Q: What is the target?

A: It is a bacterial IPT/TIG domain-containing protein, and the sequence may cover just one domain of it. The binder is a nanobody of 120 residues. A model predicts every structure and every effect on binding described here, so none of it is measured.

Q: The target sequence is: MAVGSSPTVTDISPNSGPAAGGTTVTITGTNFTGAREVDFGNSPATSFTVVSATEVTAVSPAGSGAVDVTVATPSGRSATSAADRFTYGSASVPPFASVLGYHEVAADGGVFSFNAPFFGSMAGKPLD

The starting nanobody is: DVQLVESGGGLVQPGGSLRLSCAASGDISSIDRMGWYRQAPGKQRELVATITNDGTIRYADSVKGRFTISRDNAKNTVYLQMNSLRPEDTAVYYCNARQLVSPFGGVFYWGQGTLVTVSS

Folding the sequences together gives this model.
């Protein structure tokens, strides 16, 4: 893996999604090889896949407002611009919806996703 | 899958201390970063501190000098020592872990959260 220039983001699609998260966003740009982080504002993506040096896909986390989607590699983090702006829908649907099992990831997406786990099956798990 | 279980939250007076713990279990071999985020009522979740397997540590500016993150690799547990607590530190604190997946990508796991309340 040659160390290159910092990544850049030139487009994201879609550029909006529900506050509960779960939107698969295609991120187009440059220098994505070796990416280890994709952030929607201050929150990491639920997951991401580096498809190529010019394409990353990521699943949006729960959030609100308009945020910059950035990609980070060992060479740096992408600069923010209008091209990376992702807009969440209205502040939720109560937090319960953001934890419903849709899922998605195993804590949130396998059979027991954020919004599907058995309530009361694990100590300390929040109820929505 | 990866499970994260937080503990150590509670009620504490300003100036006090708490130590949070987060134990990771399950398919943990590819976890390369663990950390803490917090969410106060009506605010967005924010990063508090992270520690990577190579020992790199990052803190939010608001907690530098007061909070210390550490990791016990033998127990797959990360700790957050919180000193000189202030009312603005009141939040639900969430453990977070990054799992790298082959060939190129990652998944982030969250615990259920532990409430820290700082008030007289």
């Amino acid at each position: 893996m040659a160390v290159g220039s910092s990544p850049t983001v030139t487009d994201i699609s879609p550029n909006s999604g529900p506050a509960a998260g779960g939107t698969t966003v295609t991120i187009t740009g440059t220098n994505f090889t070796g990416a280890r982080e994709v952030d929607f504002g201050n929150s990491p993506a639920t997951s991401f896949t580096v498809v190529s040096a010019t394409e990353v896909t990521a699943v949006s986390p729960a959030g609100s407002g308009a945020v910059d989607v950035t990609v980070a590699t060992p060479s740096g983090r992408s600069a923010t611009s209008a091209a990376d702006r992702f807009t969440y829908g209205s502040a939720s649907v109560p937090p319960f919806a953001s934890v419903l099992g849709y899922h998605e990831v195993a804590a949130d997406g396998g059979v027991f996703s954020f919004n599907a786990p058995f309530f009361g099956s694990m100590a300390g798990k929040p109820l929505d | 899958d990866v499970q994260l279980v937080e503990s150590g939250g509670g009620l504490v007076q300003p100036g006090g201390s708490l130590r949070l713990s987060c134990a990771a279990s399950g398919d943990i071999s590819s976890i390369d970063r663990m950390g803490w985020y917090r969410q106060a009522p009506g605010k967005q979740r924010e990063l508090v501190a992270t520690i990577t397997n190579d020992g790199t540590i990052r803190y939010a500016d608001s907690v530098k000098g007061r909070f210390t993150i550490s990791r016990d690799n033998a127990k797959n547990t990360v700790y957050l020592q919180m000193n000189s607590l202030r009312p603005e530190d009141t939040a639900v604190y969430y453990c977070n872990a990054r799992q790298l997946v082959s060939p190129f990508g990652g998944v982030f796991y969250w615990g259920q959260g532990t409430l820290v309340t700082v008030s007289s």

Where is the site?

A: It takes in the target's strand residues R36, E37 and T46 through V50, and its loop residues N42 through A45, S64 and R77. Numbering is sequential along each chain, with no antibody scheme applied.

The starting nanobody's CDR3 runs alongside a target strand, with F104, G106 and F108 hydrogen-bonding backbone to backbone with the target's V50, F48 and T46. Framework residues Y37 and W110 rest on target P44, while Q44 hydrogen-bonds to target S64. This design is the first baseline, the running best on which each replacement is made.

Q: What does F108L, in CDR3, do in the first round?

A: It ranks far worse. Besides its backbone bond, F108 lies against the target's P44 and F48. With leucine, the model cannot place the nanobody reliably. Leucine is hydrophobic too, so the flat ring may be what suits this spot.

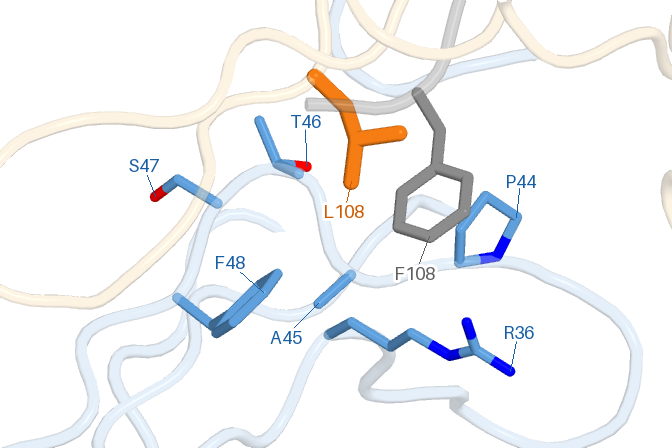
F108L near target P44, T46 and F48, with the old side chain gray, the new one orange and target residues blue. Here and below, any dashes link polar atoms that lie close in one sampled model; the description keeps to bonds found in a majority of the models.

Q: And R98H, also in CDR3?

A: Computed binding goes down sharply. The binder's R98 lies against target R36, despite their like charges, and hydrogen-bonds to its backbone. Histidine leaves no dependable pose, perhaps because it lacks arginine's reach.

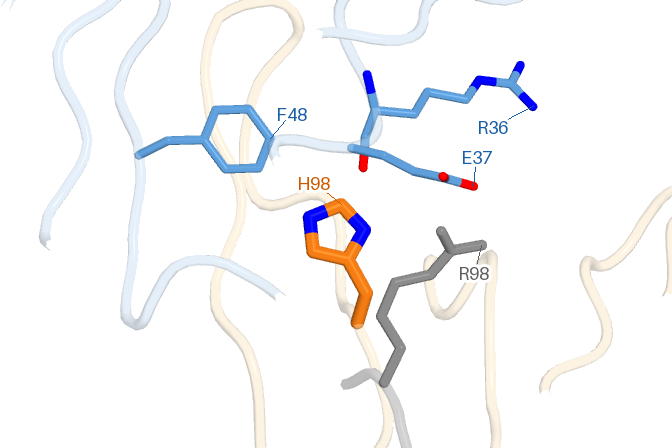
R98H beside target R36, E37 and F48.

Q: What about G106L, midway along the paired stretch of CDR3?

A: That is far inferior by the score. Glycine contributes just its backbone bond to target F48, and the leucine variant has no convincing placement. A side chain this large may be hard to accommodate there.

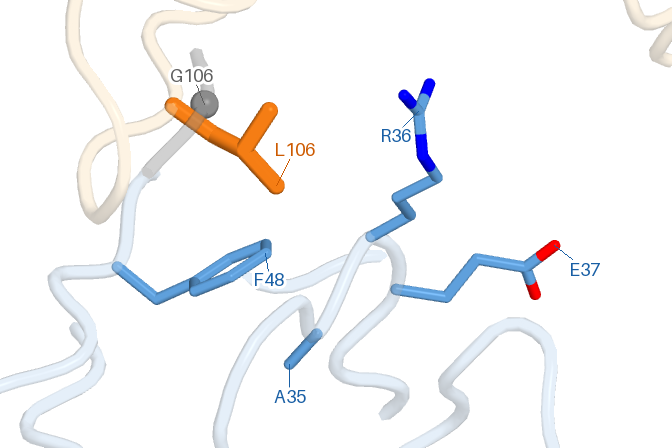
G106L with target R36, E37 and F48.

Q: How does the smaller G106V fare?

A: It also ranks far worse. Valine generally suits strands, yet in this baseline it turns a design bonded to target F48 into one with no settled pose. That leaves no new contacts to explain the result.

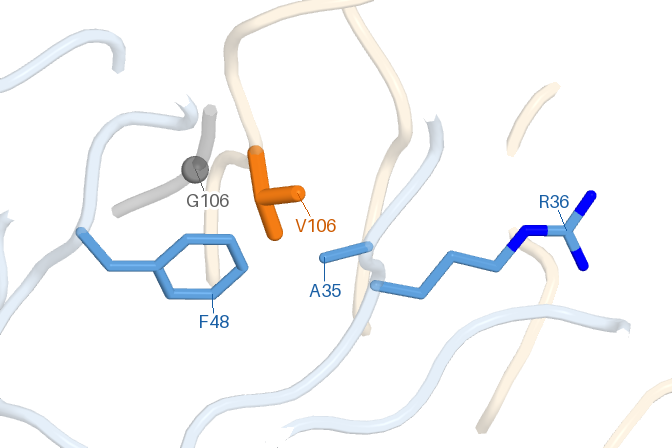
G106V next to target A35, R36 and F48.

Q: What happens with F108Y?

A: Computed binding goes down, though less steeply than with leucine. Tyrosine retains the ring that sat on target P44 and F48, but its pose is uncertain. The added hydroxyl may make the side chain too long.

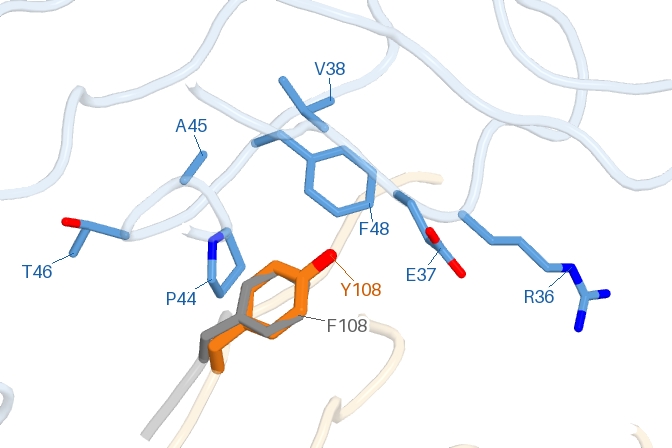
F108Y among target E37, P44, T46 and F48.

Q: And R98Y?

A: It is much inferior by the score, and the model finds no trustworthy arrangement. Tyrosine is long, but rigid and uncharged, and probably cannot copy arginine's hold on target R36.

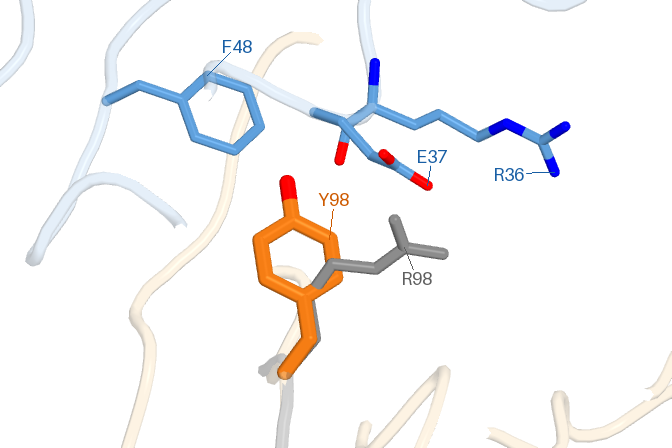
R98Y, laid onto the earlier design's pose, near target R36, E37 and F48.

Q: What does R33Y do in CDR1?

A: It ranks far below the baseline. The binder's R33 forms a salt bridge with target E37. Tyrosine cannot supply that charge, which plausibly explains why the pose becomes unreliable.

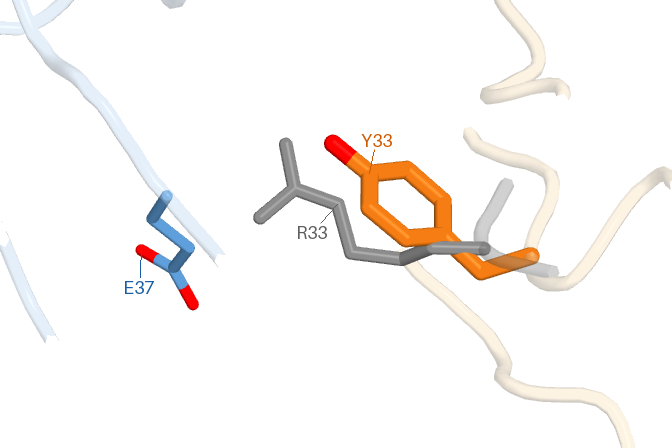
R33Y and target E37.

Q: What comes of F108H?

A: It ranks better and becomes the baseline. The pose shifts, and histidine keeps the contact with target P44 and the backbone bond to T46, while trading the packing on F48 for a hydrogen bond to E37. A compact ring with polar nitrogens seems well suited to a spot between a proline and an acid.

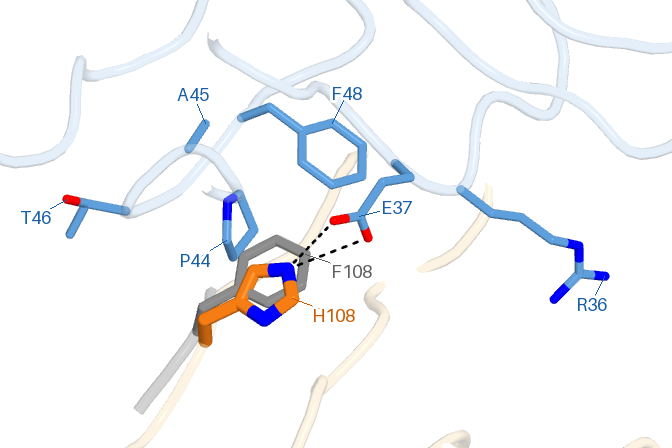
F108H amid target E37, P44, T46 and F48.

Q: With H108 in place, what does G106F do?

A: Computed binding goes down a long way. Phenylalanine keeps the backbone bond to target F48 and adds packing against it, but the nanobody moves. Its R58 gains a salt bridge to target E37, while R98 and H108 lose their bonds to that residue and L100 comes off target R36. The bulky ring appears to cost more than it adds.

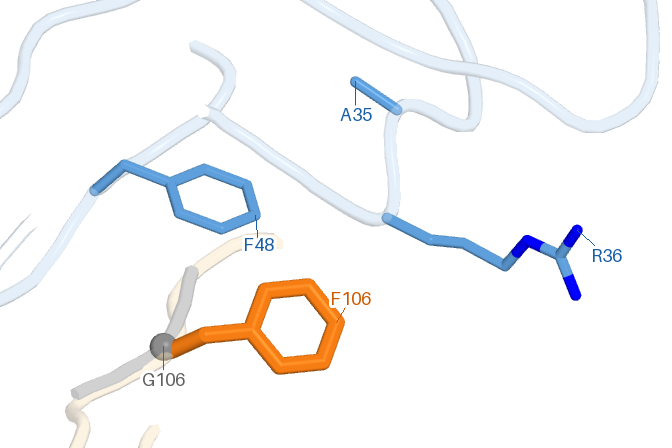
G106F near target A35, R36 and F48, with the old binder laid onto the new pose.

Q: How about R98S?

A: This one ranks far worse. In the current baseline, R98 has a salt bridge to target E37 as well as its contacts with R36. Serine is too short to be likely to reach either, and no clear pose emerges.

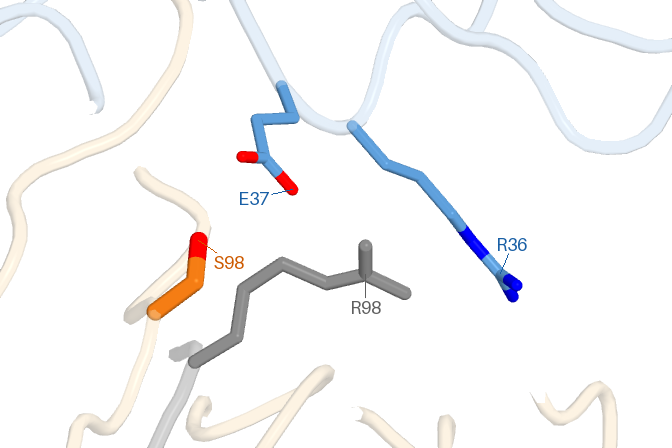
R98S with target R36 and E37.

Q: And R33K?

A: It ranks about level, so R33 stays. Here arginine only grazes target E37, whereas lysine forms a salt bridge to it in a shifted pose. The binder's R98 also comes near the like charge of target R36, which may offset that gain. Either positive residue seems acceptable at 33.

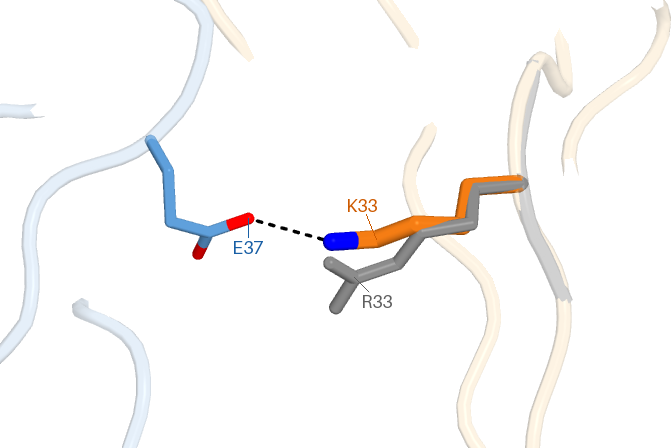
R33K and target E37, with the old binder laid onto the new pose.

Q: What is the effect of L100F, in CDR3?

A: It is inferior by the score. Both leucine and phenylalanine lie against target R36, so the contacts do not explain the drop.

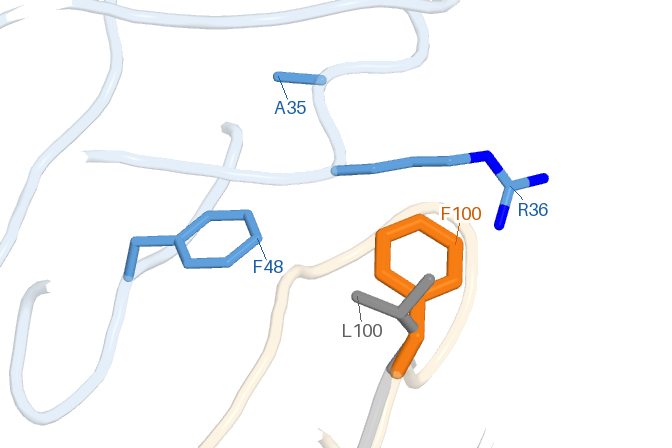
L100F beside target A35, R36 and F48.

Q: What does G106V do on the baseline carrying H108?

A: Computed binding goes up, and F108H/G106V is the new baseline. Valine preserves the backbone bond to target F48 and packs against that residue. As the pose shifts, the binder's R58 gains a salt bridge to target E37, H108 loses its bond there, and R98 nears the positive charge of target R36.

The same replacement ranked far worse alongside F108, so its effect depends on position 108. Both side chains can touch target F48, and histidine may leave room that phenylalanine does not.

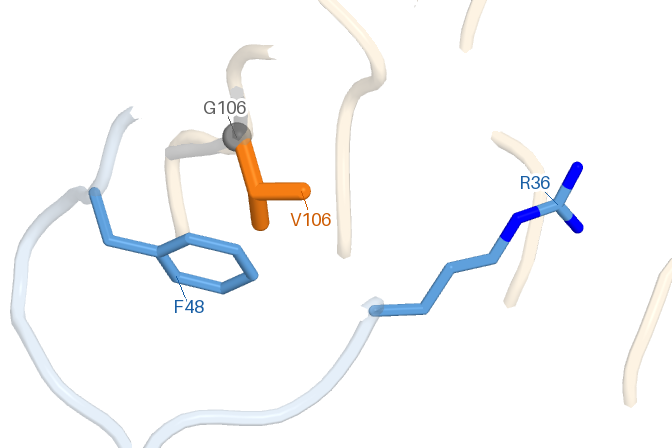
G106V by target R36 and F48, with the old binder laid onto the new pose.

Q: What about F104T, at the end of the paired stretch?

A: It is superior by the score and is carried forward. The pose shifts, but threonine, like phenylalanine, packs on target V50 and bonds to its backbone. The contacts offer no clear reason, though threonine's preference for strands might help the pairing.

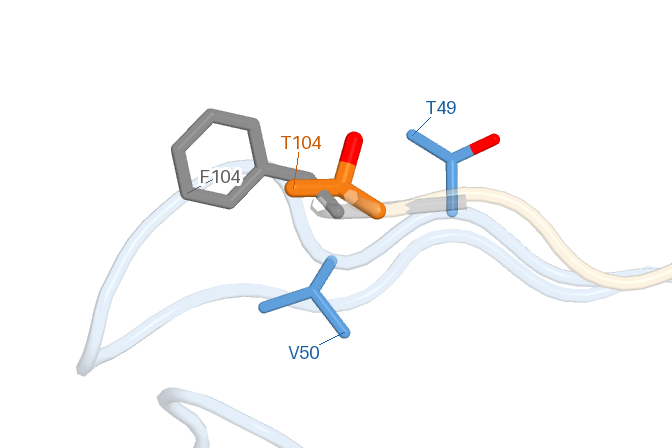
F104T alongside target T49 and V50.

Q: And V106A?

A: It ranks much worse. Alanine still packs and backbone-bonds with target F48, but the pose moves. The binder's R58 loses its salt bridge to target E37, while R98 and H108 regain bonds to it and T104 adds a hydrogen bond to the target's V50 backbone. Extra polar contacts evidently do not guarantee a better rank, and valine's branched shape may simply fit more snugly.

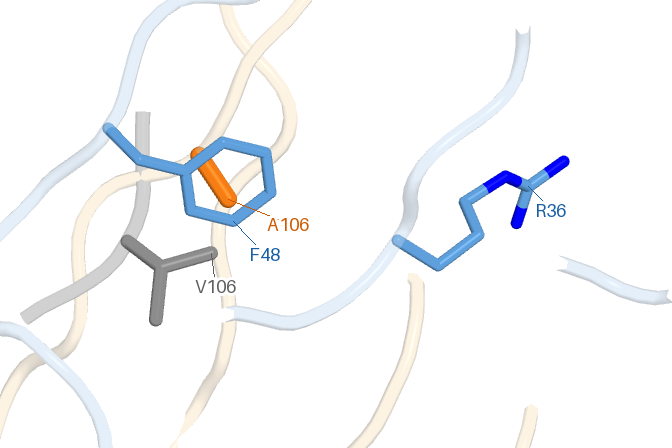
V106A near target R36 and F48.

Q: What does N53D do in CDR2?

A: Computed binding is essentially unchanged, and N53 stays. The pose shifts, but neither side chain makes lasting contact with the target, which fits the lack of effect.

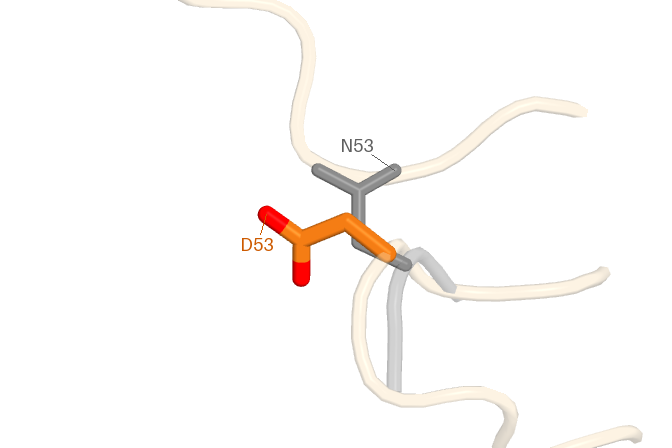
N53D, with no target residue close enough to be drawn.

Q: Which design is best overall?

A: The one carrying F104T/G106V/F108H, which ranks far better than the start and has a confidently predicted interface.

Its sequence is: DVQLVESGGGLVQPGGSLRLSCAASGDISSIDRMGWYRQAPGKQRELVATITNDGTIRYADSVKGRFTISRDNAKNTVYLQMNSLRPEDTAVYYCNARQLVSPTGVVHYWGQGTLVTVSS

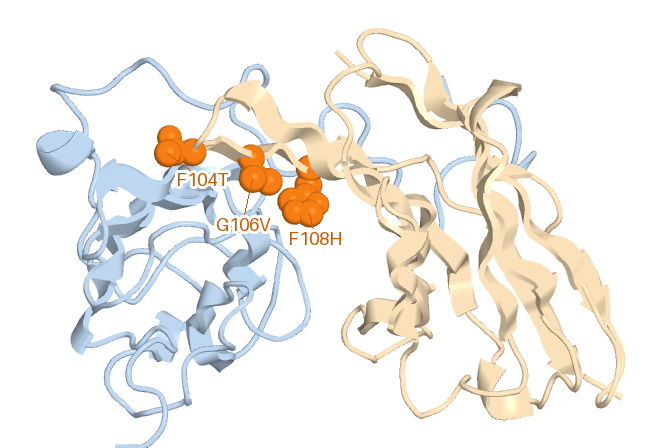
The whole final complex, with the target pale blue, the binder pale orange and the side chains that differ from the start as orange spheres.

Q: So what does this target want from a binder?

A: The predictions favor a CDR3 that pairs backbone to backbone with target T46, F48 and V50, using compact side chains. On the binder, that means histidine at 108 against target P44, threonine at 104 against V50, and valine at 106 against F48, the valine helping only once H108 is present.

They also favor arginine at 98 and leucine at 100, both meeting target R36, and a positive residue at 33 facing target E37. The binder's R58 bridges to E37 too, though it sits near the like charge of target R77. Its Y37 and W110 cover target P44, Q44 bonds to S64, P103 to R36, and V107 rests on S47, but these positions, like R58, are untested.

The predictions argue against giving up R98, and against tyrosine at 33, phenylalanine at 100, and leucine or tyrosine at 108. At 106, alanine and phenylalanine both rank poorly, as does leucine, though it is tried only alongside F108.